# Side-chain replacements in a minibinder against a polyketide cyclase

The target was a polyketide cyclase from Gammaproteobacteria.

Target sequence: MSTPYKEQRSTLIYVPKTSTISTSVDVKATPDQAWEVVGNFAGFDKFVDGLERIEMTGEGIRAVRKKFFADGHLVLEQLNSYDEQKHIMSWSLLFTNMDINNLWSSMRVEALPDGQARVYWDIAGEPANEDTLQPDFEDFIATFAAAALNNAKGLIEQAA

Starting binder sequence: SPPTKPVTREIILDPGVTEKEVEEFKAFLKEIYEKLPQVVSVEVTSYINENGEKVVVIDAELR

A model of the two together, with the target as the first chain:
């Protein structure tokens, strides 16, 4: 099956017009402990299934991560914003051979009243293939994010 | 010449990226674009914009 390609927009921040899909997990750990795992833009291979390695160009804002998946997919993303104290970061898709035309994401950690944490991964995007229905695309994204957050929960709680 | 569709993309990089890293990134981009079946040709160039930022430019011709 041929790899889909679509013209990508410039590096100006583009927020897709689609609904934002919000996925979250509660962790038995402090917000700082959660952020040590999920706030590492270069370290998603620790909790994203099938992500074999990440190579970085640059550091901090405008750093580009190259995500190499075991199945041969490649995803390039650029960091838009990062706030260590507020535990929030956001990034945008630059290139992929997956069925994704545009993608914008944020990761954030909120404190819970008991001193534990809730991790949110918010995603907006659309498929590249015009035959892919938006609800099916959103189910795919939500399933992917939920699995990744469940893995991250395990890592965070083991280290706590 | 065969009809093609031109497309252009720009990527502004972190200021700390060295010139060597820019050249490595350009080579990587050229390689991945050249592997796409719809890409007839691709040129990857770079420049420094008015704000002193390193910009990588992808110019491709698509079937």
């Amino acid at each position: 099956m041929s790899t889909p390609y679509k013209e990508q927009r410039s590096t100006l921040i583009y927020v897709p017009k689609t609904s934002t899909i919000s996925t979250s997990v509660d962790v038995k750990a402090t917000p700082d402990q959660a952020w040590e795992v999920v706030g590492n833009f270069a370290g998603f291979d620790k909790f994203v299934d099938g992500l074999e390695r990440i190579e970085m160009t640059g550091e901090g804002i405008r750093a580009v991560r190259k995500k190499f998946f075991a199945d041969g997919h490649l995803v390039l993303e650029q960091l838009n914003s990062y706030d260590e104290q507020k535990h929030i970061m956001s990034w945008s898709l630059l290139f992929t051979n997956m069925d994704i035309n545009n993608l914008w994401s944020s990761m954030r950690v909120e404190a819970l009243p008991d001193g534990q944490a809730r991790v949110y991964w918010d995603i907006a995007g659309e498929p590249a293939n015009e035959d892919t229905l938006q609800p099916d695309f959103e189910d795919f994204i939500a399933t992917f994010a939920a699995a990744a957050l469940n893995n991250a929960k395990g890592l965070i709680e083991q280290a706590a | 010449s065969p009809p093609t569709k031109p497309v252009t993309r720009e990527i502004i990089l972190d200021p700390g990226v060295t010139e060597k890293e820019v050249e490595e990134f350009k080579a990587f981009l050229k390689e991945i674009y050249e592997k796409l079946p719809q890409v007839v040709s691709v040129e990857v160039t770079s420049y420094i914009n008015e704000n002193g930022e390193k910009v990588v430019v992808i110019d491709a011709e698509l079937r």

All structures and changes in binding described here came from computation, not from experiment.

## 1. V17Q

In a binder loop, V17 rested against target T57 and was replaced with glutamine. The design was a far poorer predicted binder than the starting sequence, which remained the parent sequence. It could not be placed reliably on the target, so a preference for a small nonpolar residue here was only a tentative inference.

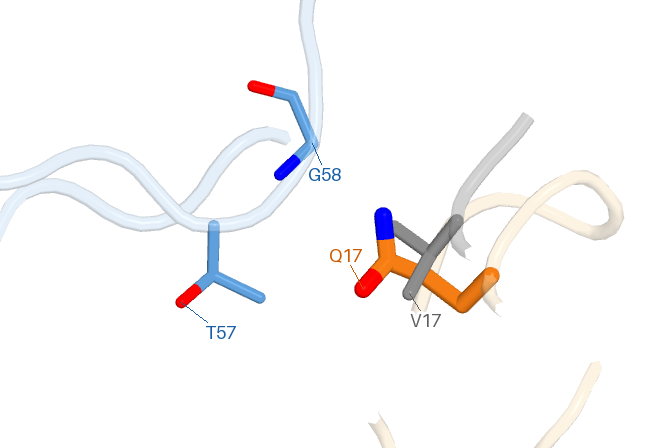
V17Q beside target T57 and G58, with the old side chain in gray, the new one in orange and target residues in blue. In every panel, a dashed line is a polar contact in that particular model; only those that persist from model to model count as bonds in the text.

## 2. F28W

F28W enlarged a ring on the binder's helix that lay against target K66, F68, L74 and L76. This design was predicted to bind worse and was dropped. Tryptophan reached the same residues, suggesting that its extra bulk fitted this largely nonpolar patch less comfortably.

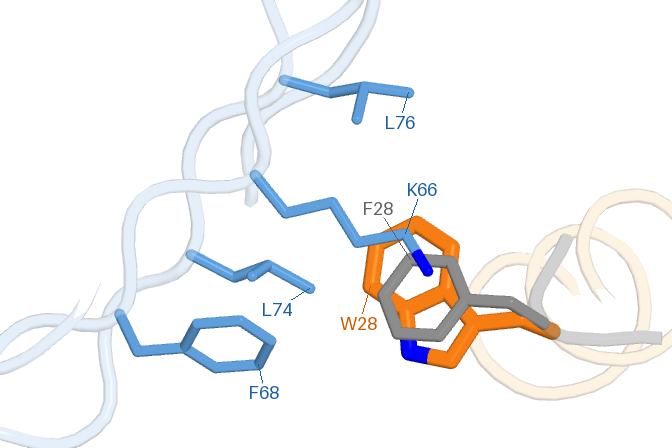
F28W with target K66, F68, L74 and L76.

## 3. E53K

On the binder's third strand, E53 formed a salt bridge with target R62, and E53K reversed its charge. Predicted binding was about the same, and the parent sequence stood. Lysine found no lasting partner, while binder I12 exchanged its packing against R62 for a backbone hydrogen bond to it. The salt bridge apparently contributed little.

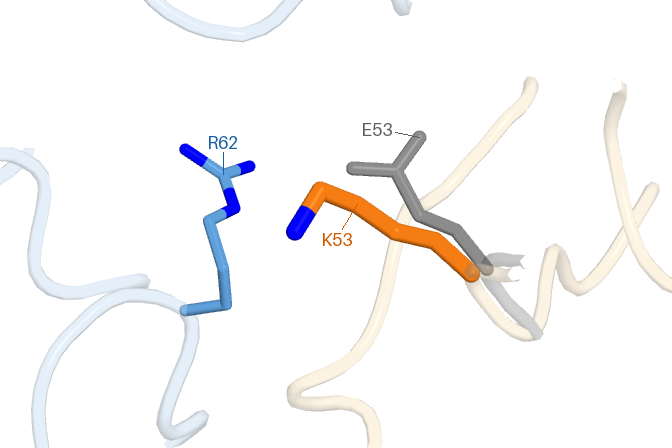
E53K with target R62.

## 4. R9S

Binder R9, on the first strand, touched target Q8 and L94 and hydrogen-bonded to the backbones of target R9 and L94. Its replacement with serine left the design level with the parent sequence by the score, and was not retained. Serine lay against target T11 instead, so the arginine's contacts seemed dispensable.

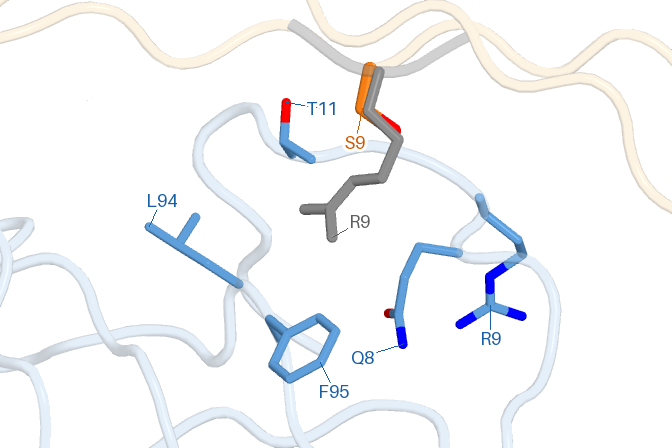
Binder R9S among target Q8, R9, T11, L94 and F95.

## 5. I11T

Further along that strand, I11T introduced a hydroxyl where isoleucine had met target T11 and L94. The design was far inferior by the score and was set aside. No dependable binding arrangement emerged. A polar group may have been costly beside the nonpolar side chain of L94.

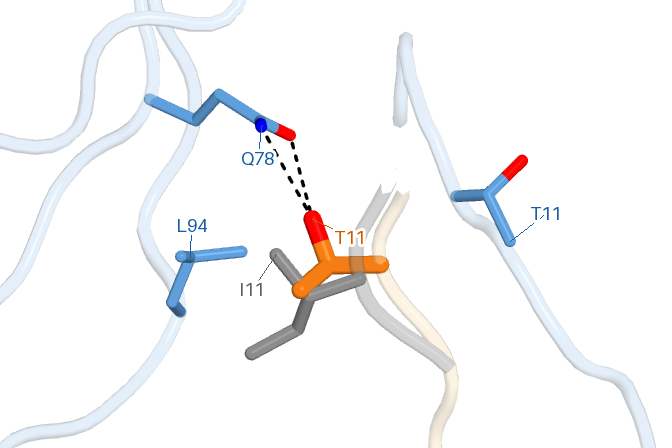
I11T near target T11, Q78 and L94.

## 6. I32V

I32V removed one carbon from a helix residue in contact with target L74 and F95. The result was a better predicted binder and became the parent sequence. Valine kept both partners, the binder shifted, and its L36 gained contact with target N97. The smaller side chain probably let the helix settle more favorably.

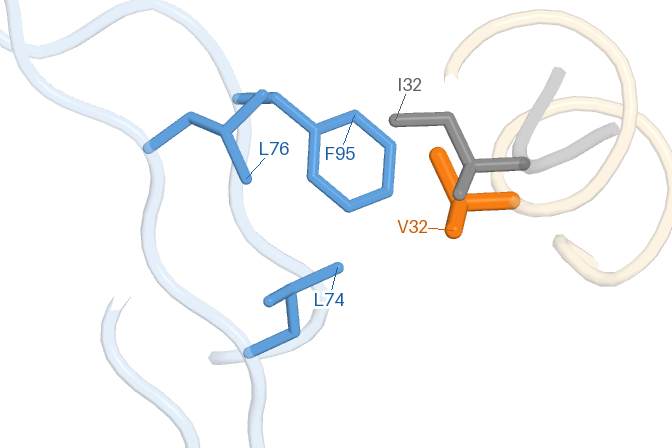
I32V with target L74, L76 and F95.

## 7. F25W

Also on the helix, F25 lay across target V64, K66 and L76 before its replacement with tryptophan. The design was predicted to bind far worse and was discarded. The binder sat differently, with W25 against target L12, I13, Q78 and L94 and hydrogen-bonded to Q78. The larger ring probably could not be accommodated at the original site.

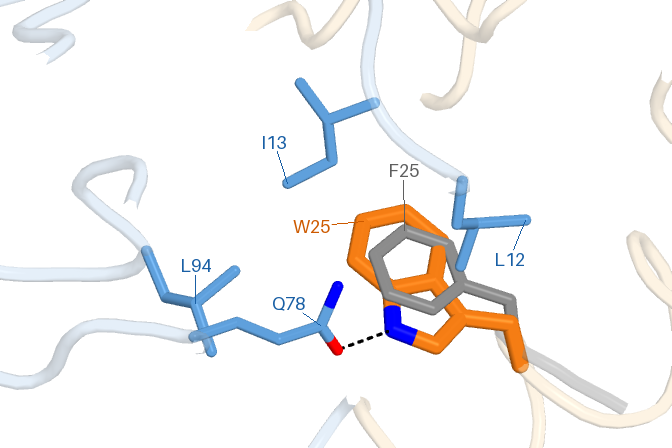
F25W with target L12, I13, Q78 and L94, the old binder being superimposed on the new placement.

## 8. Y33L

Y33L exchanged a helix tyrosine that touched target F95 for an aliphatic residue. By the score, this design was far inferior to the parent sequence, which was kept. Leucine still reached F95, but the binder moved and its F25 lost contact with target K66. The aromatic ring may have helped to hold the helix in position.

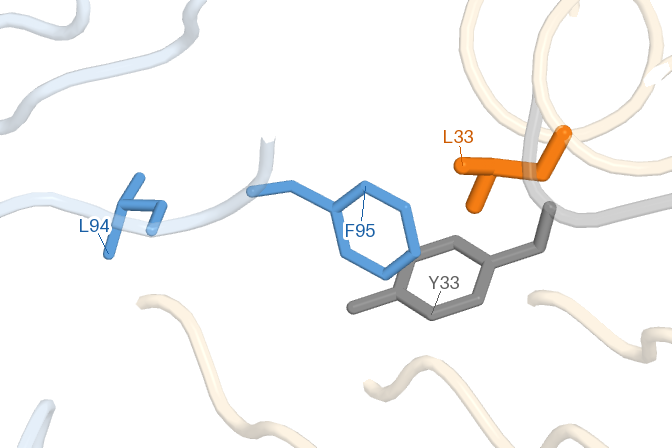
Y33L beside target L94 and F95.

## 9. L36R

In the loop after the helix, binder L36 contacted target F95 and N97 and was replaced with arginine. This design was predicted to bind better and was carried forward. Arginine preserved both contacts and added a hydrogen bond to the backbone of target T96. A long side chain with a polar tip plausibly suited this meeting of an aromatic ring and polar groups.

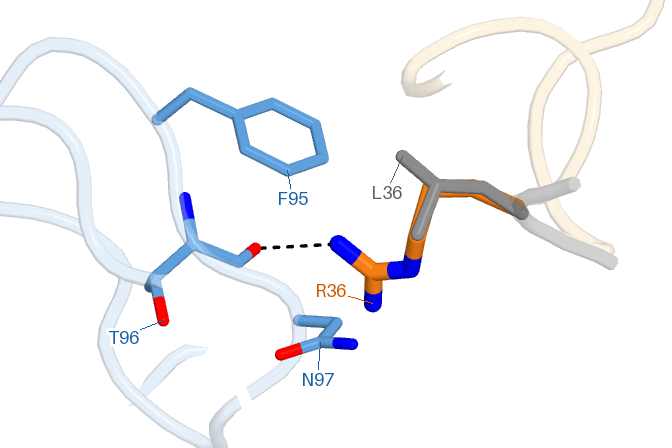
L36R with target F95, T96 and N97.

## 10. D14A

D14A removed a carboxylate from a binder loop, where aspartate had rested against target G58 and R62. Superior by the score, the design became the parent sequence. Alanine retained the R62 contact, and the backbone of binder L13 gained a hydrogen bond to R62, although binder R36 lost its bond to target T96. A small neutral residue may have let the loop fit more closely while removing negative charge near target E59.

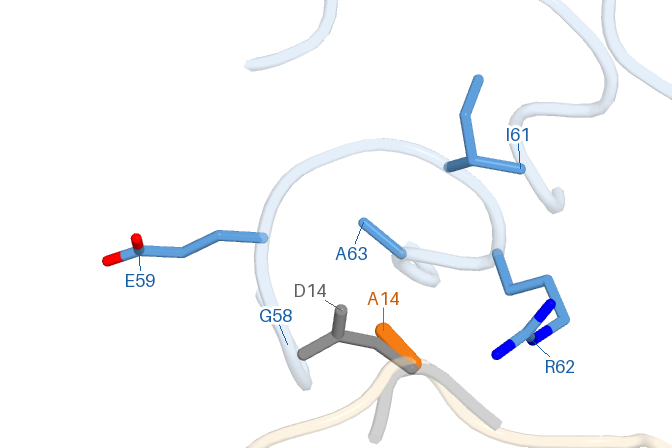
D14A among target G58, E59, I61, R62 and A63.

## 11. L29A

L29, on the binder's helix, only grazed target L76 and was shortened to alanine. The outcome was a far poorer predicted binder, which was not retained. Alanine made no persistent contact with the target, but so small a loss hardly explained the result. Leucine may instead have supported the binder's own fold.

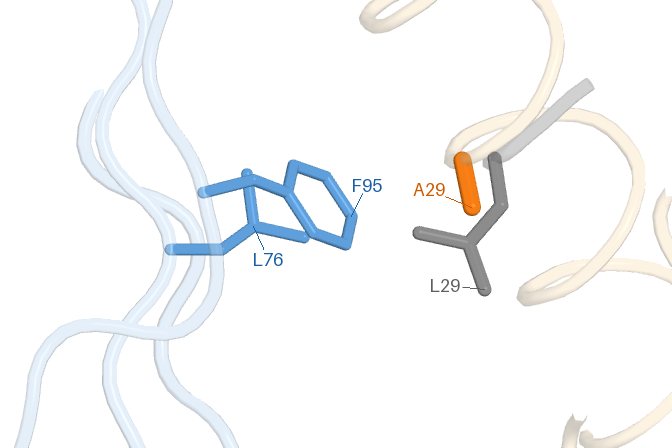
L29A near target L76 and F95.

## 12. F25L

F25L put leucine in place of the helix ring that spanned target V64, K66 and L76. The design was predicted to bind about as well as the parent sequence, which kept F25. Leucine merely brushed K66, so the contacts did not explain this tolerance. Taken with F25W, the result suggested that excess bulk mattered more here than a missing ring.

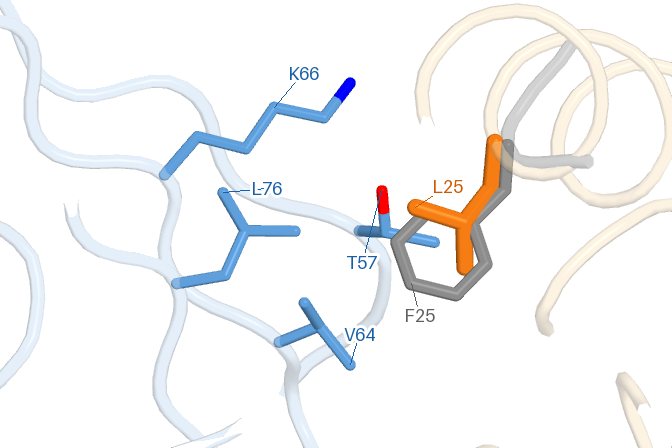
F25L with target T57, V64, K66 and L76.

## 13. R36Q

Binder R36 now lay against target F95 and N97 and hydrogen-bonded to the N97 backbone. Replacing it with glutamine made little difference by the score, and arginine stayed. Glutamine kept only the F95 contact. The earlier advantage over leucine therefore seemed more likely to reflect polarity than positive charge or a particular hydrogen bond.

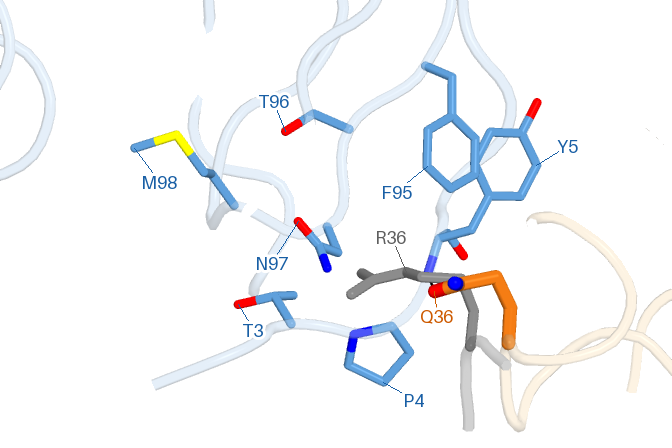
R36Q with surrounding target residues, including Y5, F95, T96 and N97.

## 14. A14E

A14E returned an acidic group to the loop position where alanine touched target R62. This design was inferior by the score and was dropped. Glutamate contacted target G58, E59 and R62 and hydrogen-bonded to the E59 backbone, but binder L13 lost its backbone bond to R62. The added contacts apparently did not offset that loss or the charge placed near E59.

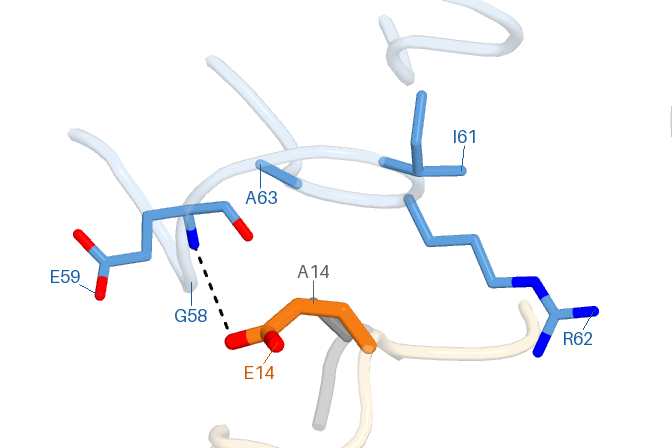
A14E among target G58, E59, I61, R62 and A63.

## 15. A14Y

The same alanine, resting on target R62, was next replaced with tyrosine. The design was predicted to bind far worse, so alanine remained. Tyrosine spread over target T57, G58 and R62, while binder V17 lost T57 and binder F25 lost target K66. Because tyrosine is neutral, size seemed to matter as well as charge, with the ring probably displacing V17.

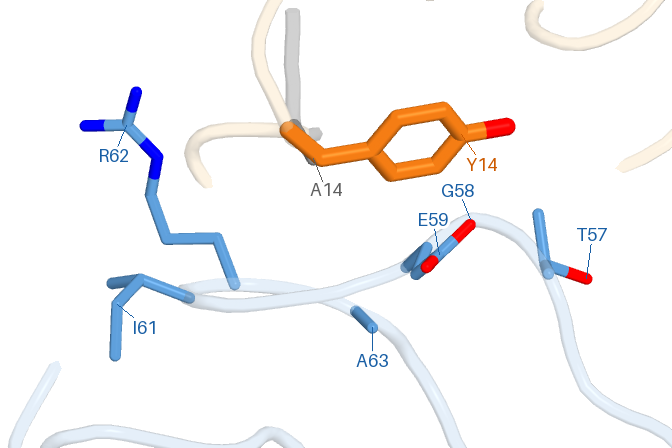
A14Y with target T57, G58, E59, I61, R62 and A63.

## 16. E53A

E53A removed the third-strand carboxylate that paired with target R62. The design was a comparable predicted binder, and the parent sequence was unchanged. Alanine had no stable target partner, while binder R36 regained its hydrogen bond to the backbone of target T96. As with E53K, the salt bridge appeared optional.

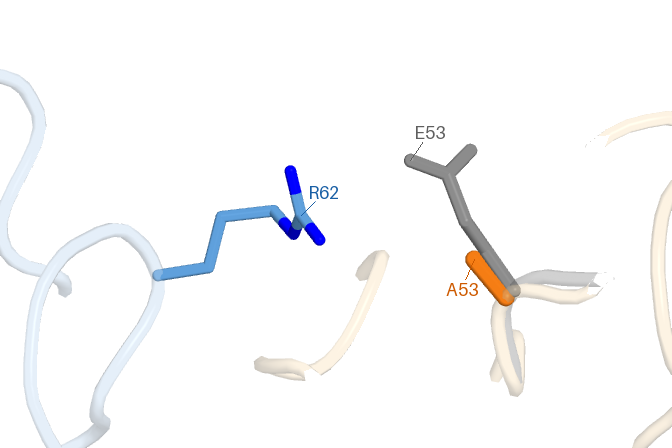
E53A with target R62.

## 17. I11V

I11V shortened the first-strand isoleucine that lay against target L94. The design was roughly equal to the parent sequence by the score and was not adopted. Valine maintained the L94 contact. Since valine and threonine are similar in shape, the large penalty for I11T probably arose from polarity, although the two were tested in different parent sequences.

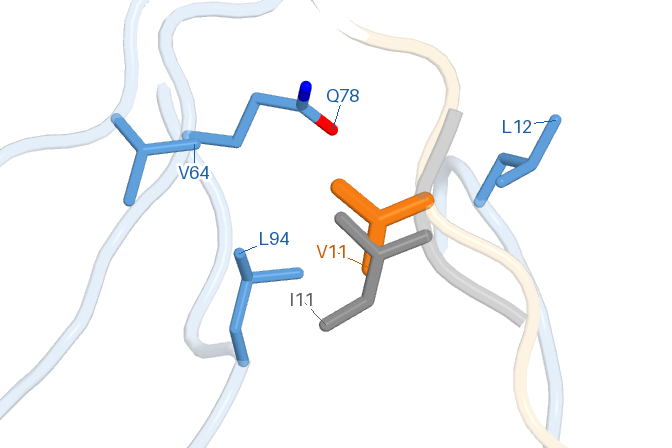
I11V near target L12, V64, Q78 and L94.

## The best design and the target's preferences

The best design combined I32V, L36R and D14A. It was a far better predicted binder than the starting sequence, and its interface was modelled with confidence.

Final binder sequence: SPPTKPVTREIILAPGVTEKEVEEFKAFLKEVYEKRPQVVSVEVTSYINENGEKVVVIDAELR

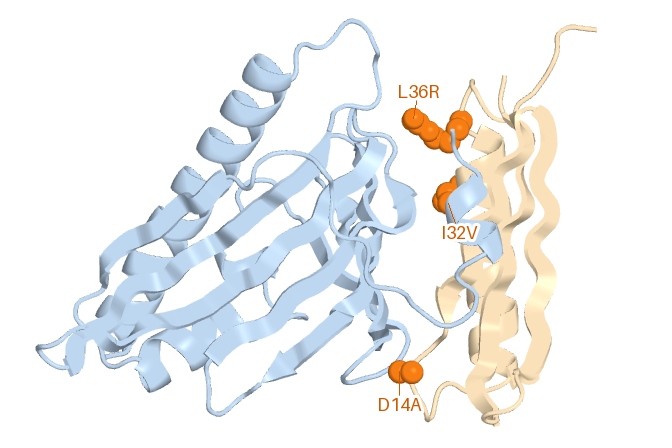
The final complex, with the target in pale blue, the binder in pale orange and side chains that differ from the start as orange spheres.

The predictions favored a binder helix that presented hydrophobic residues at positions 25, 28, 32 and 33 to target V64, K66, F68, L74, L76 and F95. Phenylalanine or leucine served at 25, while phenylalanine was preferred at 28, valine at 32 and tyrosine at 33. Binder L29 mattered despite its marginal contact, perhaps as structural support.

Outside the helix, they favored isoleucine or valine at binder position 11 against target L94, a small neutral residue at 14 beside target R62, and valine at 17 against target T57. A long polar side chain, either arginine or glutamine, suited position 36 beside target F95. Binder R9 and E53 could each be replaced at little predicted cost.

The replacements to avoid, according to the predictions, were tryptophan at 25 or 28, polar residues at 11 or 17, acidic or bulky residues at 14, alanine at 29 and leucine at 33.